# Designing a nanobody against the kinase RsbW

The target is the serine-protein kinase RsbW from Desulfovibrionaceae. Its site combines helical surfaces with a neighboring loop and mixes charged, polar and hydrophobic side chains.

Target sequence: MDEVVVLRLSNQLPELDRLAEAVEAFGERHGFPRKTVYQLRLVLDELLTNVISYGFSDNKDHEIEVEIRLAGSQLQFRIEDDAAPFDPLRVDSPDLTTTVEDRAIGGLGIHLVRKLMDSVHYERRDDKNRLFLEKTIS

Starting nanobody: QLQLVESGGGLVQAGGSLRLSCTASGSNSVMGWFRQGPGKEREFVAVISYNGDFTFYVDSVKGRFTISRDNAKNTLYLQMNSLKSEDTAVYYCAAMRTLSSKPYYWGKGTRVTVSS

Predicted complex (target, then binder):
Amino acid sequence: MDEVVVLRLSNQLPELDRLAEAVEAFGERHGFPRKTVYQLRLVLDELLTNVISYGFSDNKDHEIEVEIRLAGSQLQFRIEDDAAPFDPLRVDSPDLTTTVEDRAIGGLGIHLVRKLMDSVHYERRDDKNRLFLEKTIS
Amino acid sequence: QLQLVESGGGLVQAGGSLRLSCTASGSNSVMGWFRQGPGKEREFVAVISYNGDFTFYVDSVKGRFTISRDNAKNTLYLQMNSLKSEDTAVYYCAAMRTLSSKPYYWGKGTRVTVSS
Repeated sequence: MDEVVVLRLSNQLPELDRLAEAVEAFGERHGFPRKTVYQLRLVLDELLTNVISYGFSDNKDHEIEVEIRLAGSQLQFRIEDDAAPFDPLRVDSPDLTTTVEDRAIGGLGIHLVRKLMDSVHYERRDDKNRLFLEKTIS
Repeated sequence: QLQLVESGGGLVQAGGSLRLSCTASGSNSVMGWFRQGPGKEREFVAVISYNGDFTFYVDSVKGRFTISRDNAKNTLYLQMNSLKSEDTAVYYCAAMRTLSSKPYYWGKGTRVTVSS
């Protein structure tokens, strides 16, 4: 059964919980394996953390749009924001050579996204960042 | 609140094995192992997702160390084989929300000493 859900989130970290709830509900409606739902939540958590932490420098409220689309067995996400241009896919490999005591591990989050999703595509268009993810649900 | 307690450290001969454990008081977070060698800063060793389907290791331990977790016991493990003197360090367990954020909880560490 095909379905499209659109969420509009503020650029605040508590909004990750709203996204998680929507993904759980979507997975339940369509009978996704629990492992798949967890993988999707982890991927989206990584990506939204990046957008919220790095995409906005003006300390104002901004909107992030997340579209969830199922057509047949093909699950698609579109994540869109109006932050400064930022392509998370430009990171070639994780930076493990620096201390991690008081900061994140450089580039490891996007490595996880690429491992768990079938495809990831970025574009900058109409002054917005747009990230597309695809996964076939078996 | 959340507490991370490491165990399993000790003195071992080069080429030997040790298994580290880290018991959490409750969490379904991403967890990892870090280490701090003599005179060095703390460095990443390995990380595992909650359901175990994502793991990642620093190159120097690939093929020798295995990270795993038992969520029923809230316990994280690091199996260390083929130990080398450069593996000598205090090993720390850590919990984090995402890989893109810094760890929010650390254990107190367990010492591993590899003798030649």

All structures and binding outcomes here are computed, not measured. Numbering is sequential along each chain and follows no antibody scheme. Each candidate carries substitutions in the binder, in or beside its recognition loops (CDRs), and is compared with the template, the best design so far.

## Arg97Gly/Lys102Tyr

Problem: In CDR3, Arg97 touches target Leu16 and forms a salt bridge with Asp45, while Lys102 rests against target Asp102 and Arg103. What do glycine and tyrosine do here?

Solution: The modelled interaction gets much weaker, and no reliable pose emerges. Glycine cannot keep the salt bridge, a plausible cost, though tyrosine may contribute.

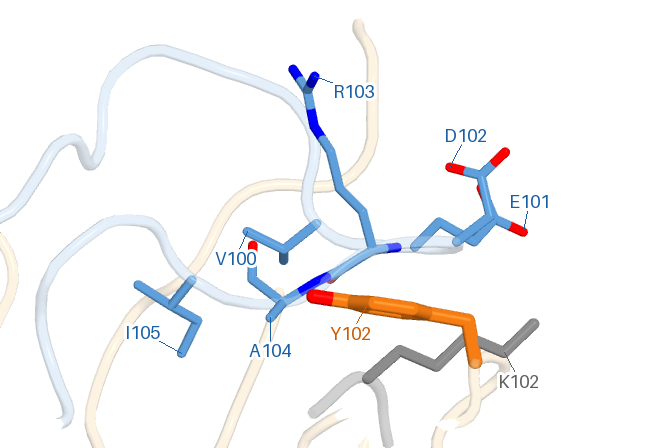
Lys102Tyr on the template's pose near target Asp102 and Arg103, with the old side chain gray, the new orange and target residues blue. The close-ups each come from a single predicted structure, whose polar contacts are dashed; the text follows the consensus of the predictions, so the two can differ.

## Asn51Phe/Phe56Tyr/Arg97Lys

Problem: In the CDR2 region, Asn51 touches target Tyr38, and Phe56 meets target Pro94, Leu96, Leu108 and His111. Arg97 pairs with target Asp45. How does replacing all three fare?

Solution: The combination is computed to be favorable and becomes the template. Phe51 adds target Lys35, Tyr56 loses target His111, and Lys97 gives up the salt bridge. Extra packing by the Phe51 ring may outweigh those losses.

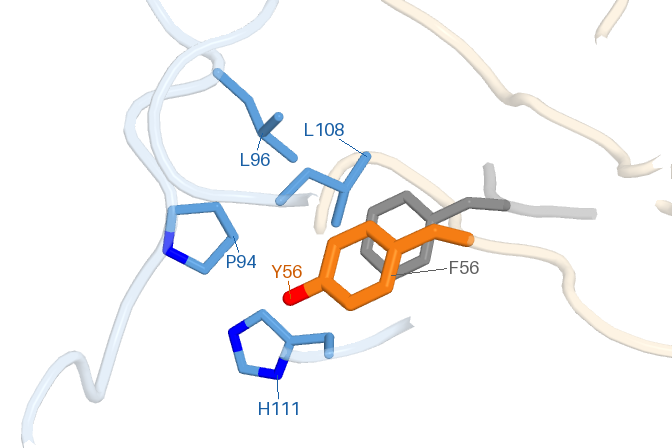
Phe56Tyr beside target Pro94, Leu96, Leu108 and His111.

## Phe51Met/Thr98His

Problem: Phe51 lies against target Lys35 and Tyr38, and CDR3's Thr98 against target Asp45 and Glu46. Do methionine and histidine suit these helical surfaces?

Solution: The pair is computed to be strongly unfavorable. His98 adds target Thr49, but Met51 loses target Lys35, and binder Val30 and Arg42 also lose contacts. The missing flat ring or the added bulk at 98 could be responsible.

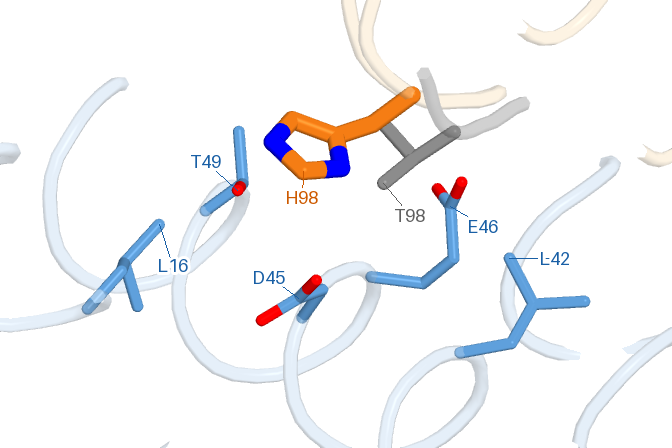
Thr98His near target Asp45, Glu46 and Thr49.

## Phe51Tyr/Lys102Arg

Problem: Phe51 contacts target Lys35 and Tyr38, while Lys102 contacts target Asp102 and Arg103. What follows from two conservative substitutions?

Solution: The modelled interaction is essentially unchanged, so the template stays. Tyr51 keeps the same partners, and Arg102 gains a salt bridge with target Asp102, perhaps worth little where water competes for the charges.

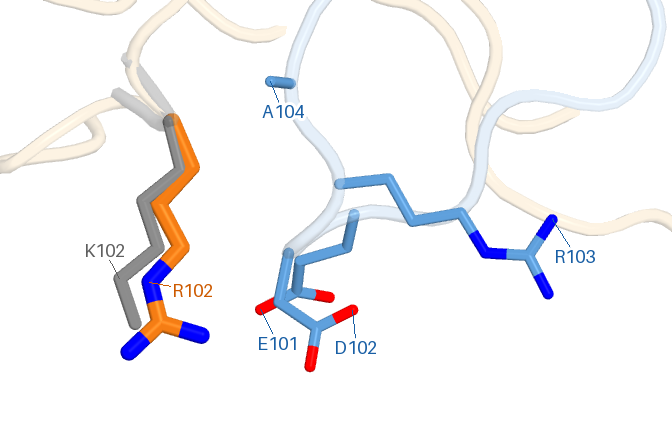
Lys102Arg beside target Asp102 and Arg103.

## Phe51Tyr/Phe54Ile/Lys102Glu

Problem: CDR2's Phe54 sits against target His111, Leu112 and Lys115. What if it becomes isoleucine, Phe51 gains a hydroxyl beside target Tyr38, and Lys102 reverses charge beside target Asp102?

Solution: The modelled interaction gets weaker, and the pose shifts. Ile54 retains only target Leu112, while Glu102 merely grazes target Val100. Lost aromatic packing and charge repulsion are both plausible causes.

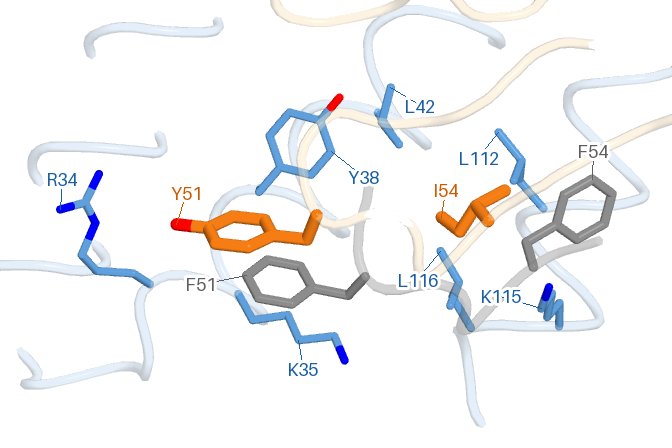
Phe54Ile and Phe51Tyr with target Lys35, Tyr38, Leu112 and Lys115.

## Tyr56Glu/Ser100Arg

Problem: Tyr56 covers target Pro94, Leu96 and Leu108, and CDR3's Ser100 hydrogen-bonds to target Glu46 and Asn50. How do charged replacements fare?

Solution: They are computed to be highly unfavorable, leaving the binder's placement uncertain. Glutamate probably suits the hydrophobic patch poorly, and arginine may be too long for serine's hydrogen-bond geometry.

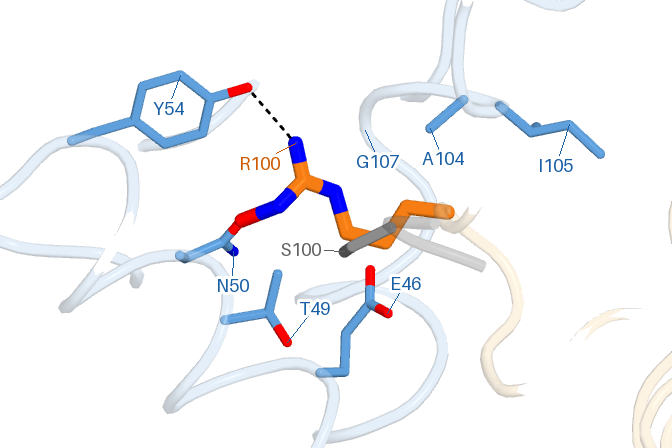
Ser100Arg near target Glu46, Thr49 and Asn50.

## Phe51Tyr/Pro103Tyr

Problem: Phe51 leans on target Lys35 and Tyr38, while CDR3's Pro103 only skims target Glu101 and Arg103. What do two tyrosines bring?

Solution: The modelled interaction gets stronger, and both are carried forward. Tyr51 keeps its partners, Tyr103 brushes target Asp102, and binder Tyr104 now reaches target Ile105, although Ser100 and Lys102 give up some contacts. Removing proline may let CDR3 settle differently, but neither substitution is tested alone.

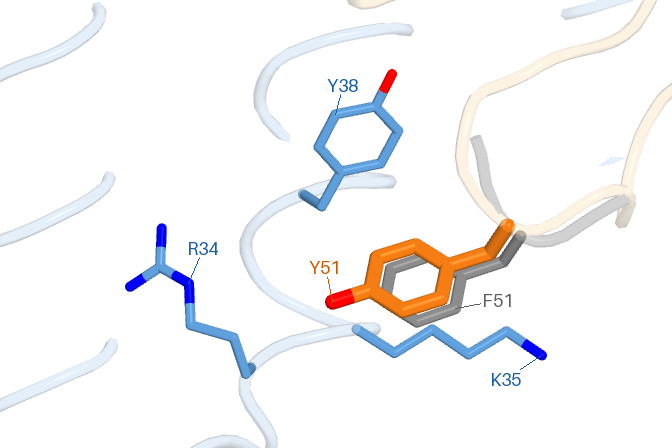
Phe51Tyr beside target Arg34, Lys35 and Tyr38.

## Tyr51Lys/Phe54Tyr

Problem: Tyr51 meets target Lys35 and Tyr38, and Phe54 meets target His111, Leu112 and Lys115. What happens with a charge at one position and a hydroxyl at the other?

Solution: This candidate is computed to be very unfavorable and has no dependable pose. Lys51 may repel target Lys35, and the hydroxyl may be costly to bury.

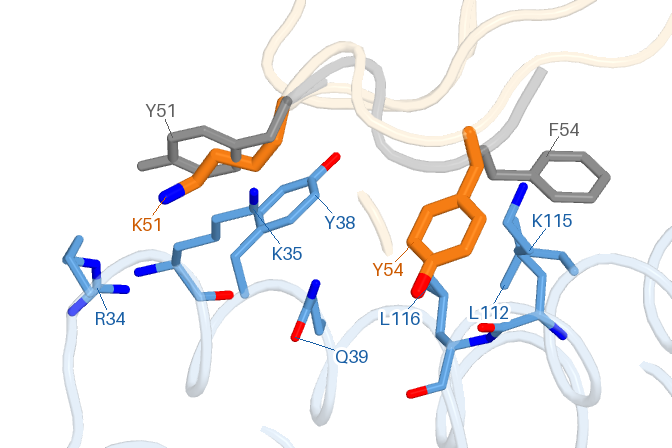
Phe54Tyr and Tyr51Lys on the template's pose, with target Lys35, Tyr38, Leu112 and Lys115.

## Ser29Pro/Lys97Phe

Problem: CDR1's Ser29 hydrogen-bonds to target Tyr38, while Lys97 lightly contacts target Leu16, Asp17, Leu42 and Asp45. How do nonpolar replacements compare?

Solution: They are computed to be about neutral and are not kept. Pro29 loses the hydrogen bonding, and Phe97 rests against target Asp45. Either the effects cancel or both are small.

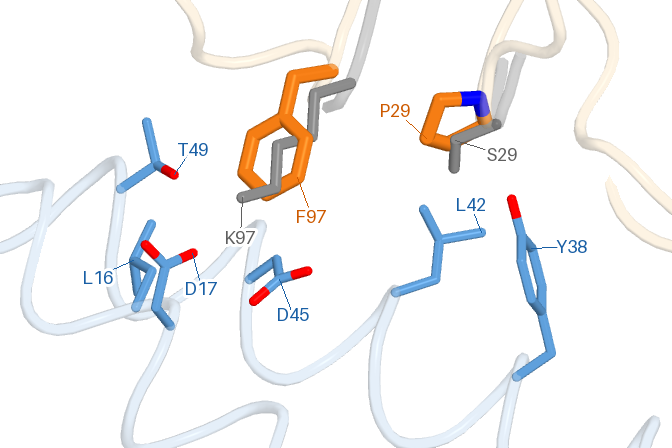
Lys97Phe and Ser29Pro with target Leu16, Tyr38, Leu42 and Asp45.

## Asp53Ser/Tyr56Asp

Problem: CDR2's Asp53 touches target Lys35 and Leu116 and hydrogen-bonds to Gln39. Tyr56 lies on target Pro94 and Leu108. What does relocating the negative charge do?

Solution: The modelled interaction gets far weaker, with no trustworthy placement. Serine may fall short of target Gln39, and Asp56 probably mismatches its hydrophobic surroundings.

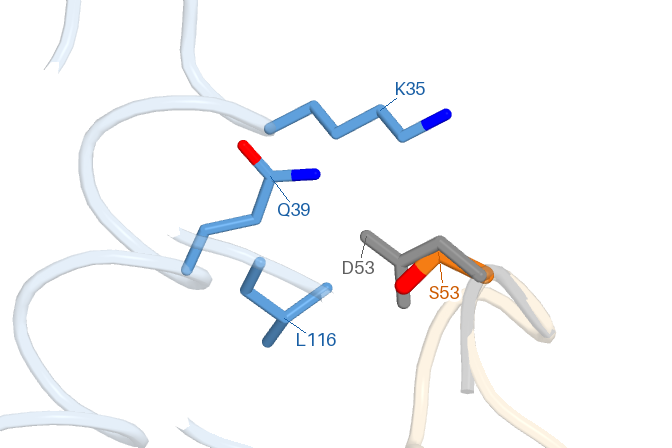
Asp53Ser on the template's pose near target Lys35, Gln39 and Leu116.

## Tyr50Ser/Lys102Asp

Problem: CDR2's Tyr50 contacts target Tyr38, and Lys102 now lies against target Ser53 and Tyr54. How do shorter side chains fare?

Solution: Together they are computed to be strongly unfavorable, and the pose is unresolved. Serine presumably forfeits ring-to-ring packing, though the charge reversal may also matter.

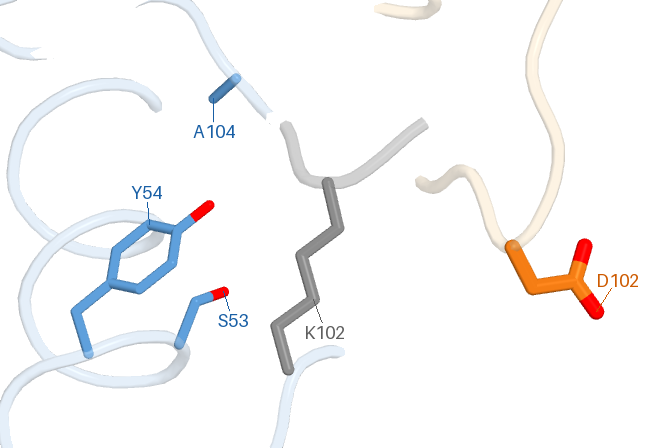
Lys102Asp on the template's pose near target Ser53, Tyr54 and Ala104.

## Thr98Tyr/Ser100Ile

Problem: Thr98 touches target Asp45 and Glu46, while Ser100 hydrogen-bonds to target Glu46 and Tyr54. What does added bulk do?

Solution: A much weaker modelled interaction results. Ile100 keeps a backbone hydrogen bond to target Glu46 but loses the side-chain one, and the pose shifts, separating binder Phe44 and Val58 from target Leu96. Crowding in CDR3 may disturb packing elsewhere.

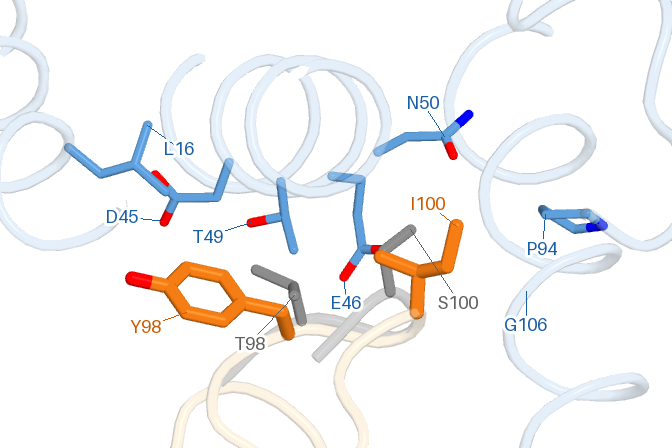
Ser100Ile and Thr98Tyr with target Asp45, Glu46, Thr49 and Asn50.

## Ser29Pro/Lys97Arg

Problem: Ser29 hydrogen-bonds to target Tyr38, and Lys97 sits loosely near target Leu16, Asp17, Leu42 and Asp45. What do proline and arginine change?

Solution: The pair is computed to be favorable and becomes the template. Arg97 contacts target Leu16 and forms salt bridges with Asp17 and Asp45, despite the nearby positive charge of target Arg41. Pro29 just grazes target Leu42. Since Ser29Pro/Lys97Phe is about neutral, arginine likely makes the difference, its broad charged tip reaching both acids.

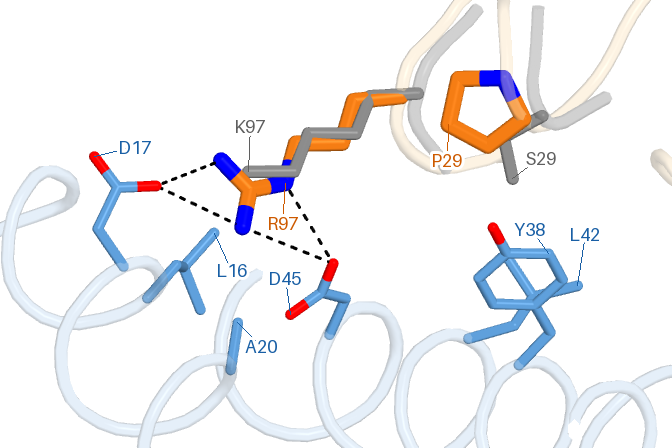
Lys97Arg and Ser29Pro with target Leu16, Asp17, Tyr38 and Asp45.

## Tyr50Leu/Thr98Leu

Problem: Tyr50 rests on target Tyr38, and Thr98 on target Asp45, Glu46 and Thr49. How does leucine serve at both positions?

Solution: The modelled interaction gets weaker. Leu50 still touches target Tyr38, but in a shifted pose Leu98 meets target Ile105, Gly109 and Leu112, while binder Phe44 and Tyr56 leave target Leu96. Leu98 may gain hydrophobic neighbors at the expense of existing packing.

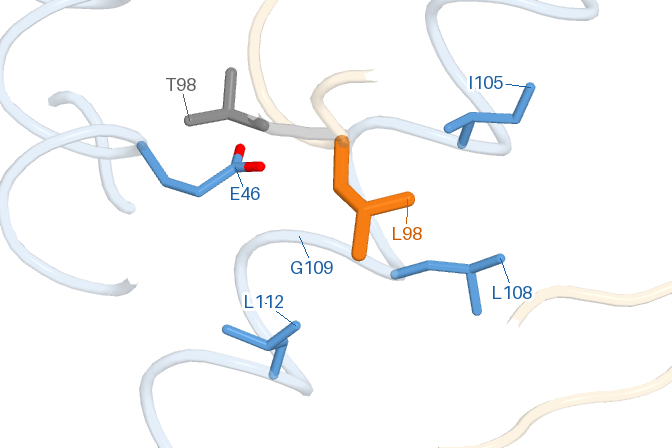
Thr98Leu, with the template laid onto the new pose, near target Glu46, Ile105 and Leu112.

## Phe54Ser/Tyr56Arg/Ser100Gly

Problem: Phe54 and Tyr56 span target Pro94, Leu96, Leu108, His111, Leu112 and Lys115. Ser100 hydrogen-bonds to target Glu46, Asn50 and Tyr54. What follows from replacing all three?

Solution: The set is computed to be highly unfavorable, and no convincing pose is found. Losing two rings and a hydrogen-bonding hydroxyl probably undermines both hydrophobic and polar contacts.

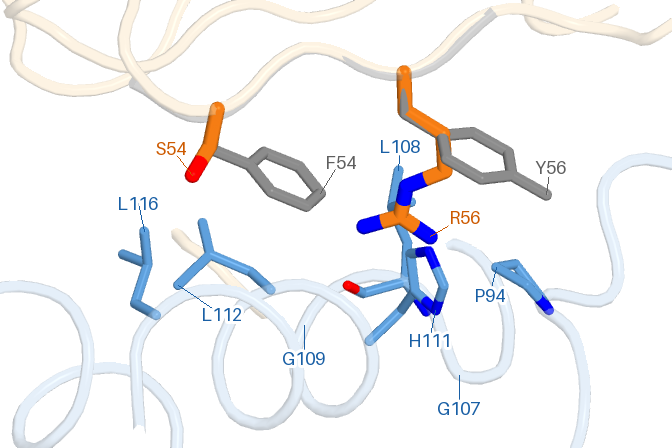
Tyr56Arg and Phe54Ser on the template's pose, with target Pro94, Leu108, His111 and Leu112.

## What the target wants from a binder

The best design carries Ser29Pro/Asn51Tyr/Phe56Tyr/Pro103Tyr relative to the start, with position 97 back at arginine. Its modelled interaction is far stronger than the starting nanobody's, and its interface is confidently predicted.

Final nanobody: QLQLVESGGGLVQAGGSLRLSCTASGSNPVMGWFRQGPGKEREFVAVISYYGDFTYYVDSVKGRFTISRDNAKNTLYLQMNSLKSEDTAVYYCAAMRTLSSKYYYWGKGTRVTVSS

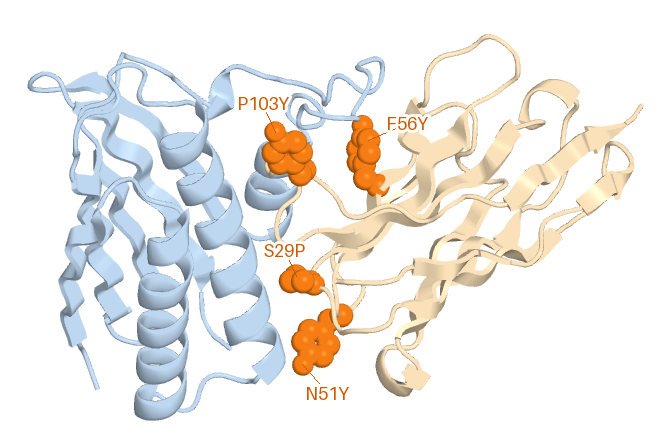
The final complex, with the target pale blue, the binder pale orange and side chains differing from the start as orange spheres.

The predictions favor aromatic side chains around CDR2: Tyr50 and Tyr51 against target Tyr38, Phe54 against target His111 and Leu112, and Tyr56 over target Pro94, Leu96 and Leu108. Binder Phe34, Phe44, Val58 and Tyr104 extend the packing around target Leu96 and Ile105, while binder Asp53 hydrogen-bonds to target Gln39.

In CDR3, they favor Arg97 between target Asp17 and Asp45, and small polar Thr98 and Ser100 beside target Glu46. Binder Leu99, never varied, reaches target Leu108 and Leu112, and Tyr103 meets target Asp102. Lysine or arginine appears acceptable at binder position 102.

The predictions disfavor candidates that remove the CDR2 rings, put a charge at 56, enlarge 98 or 100, or make 102 acidic. Because the substitutions come in groups, these preferences for single positions remain inferences.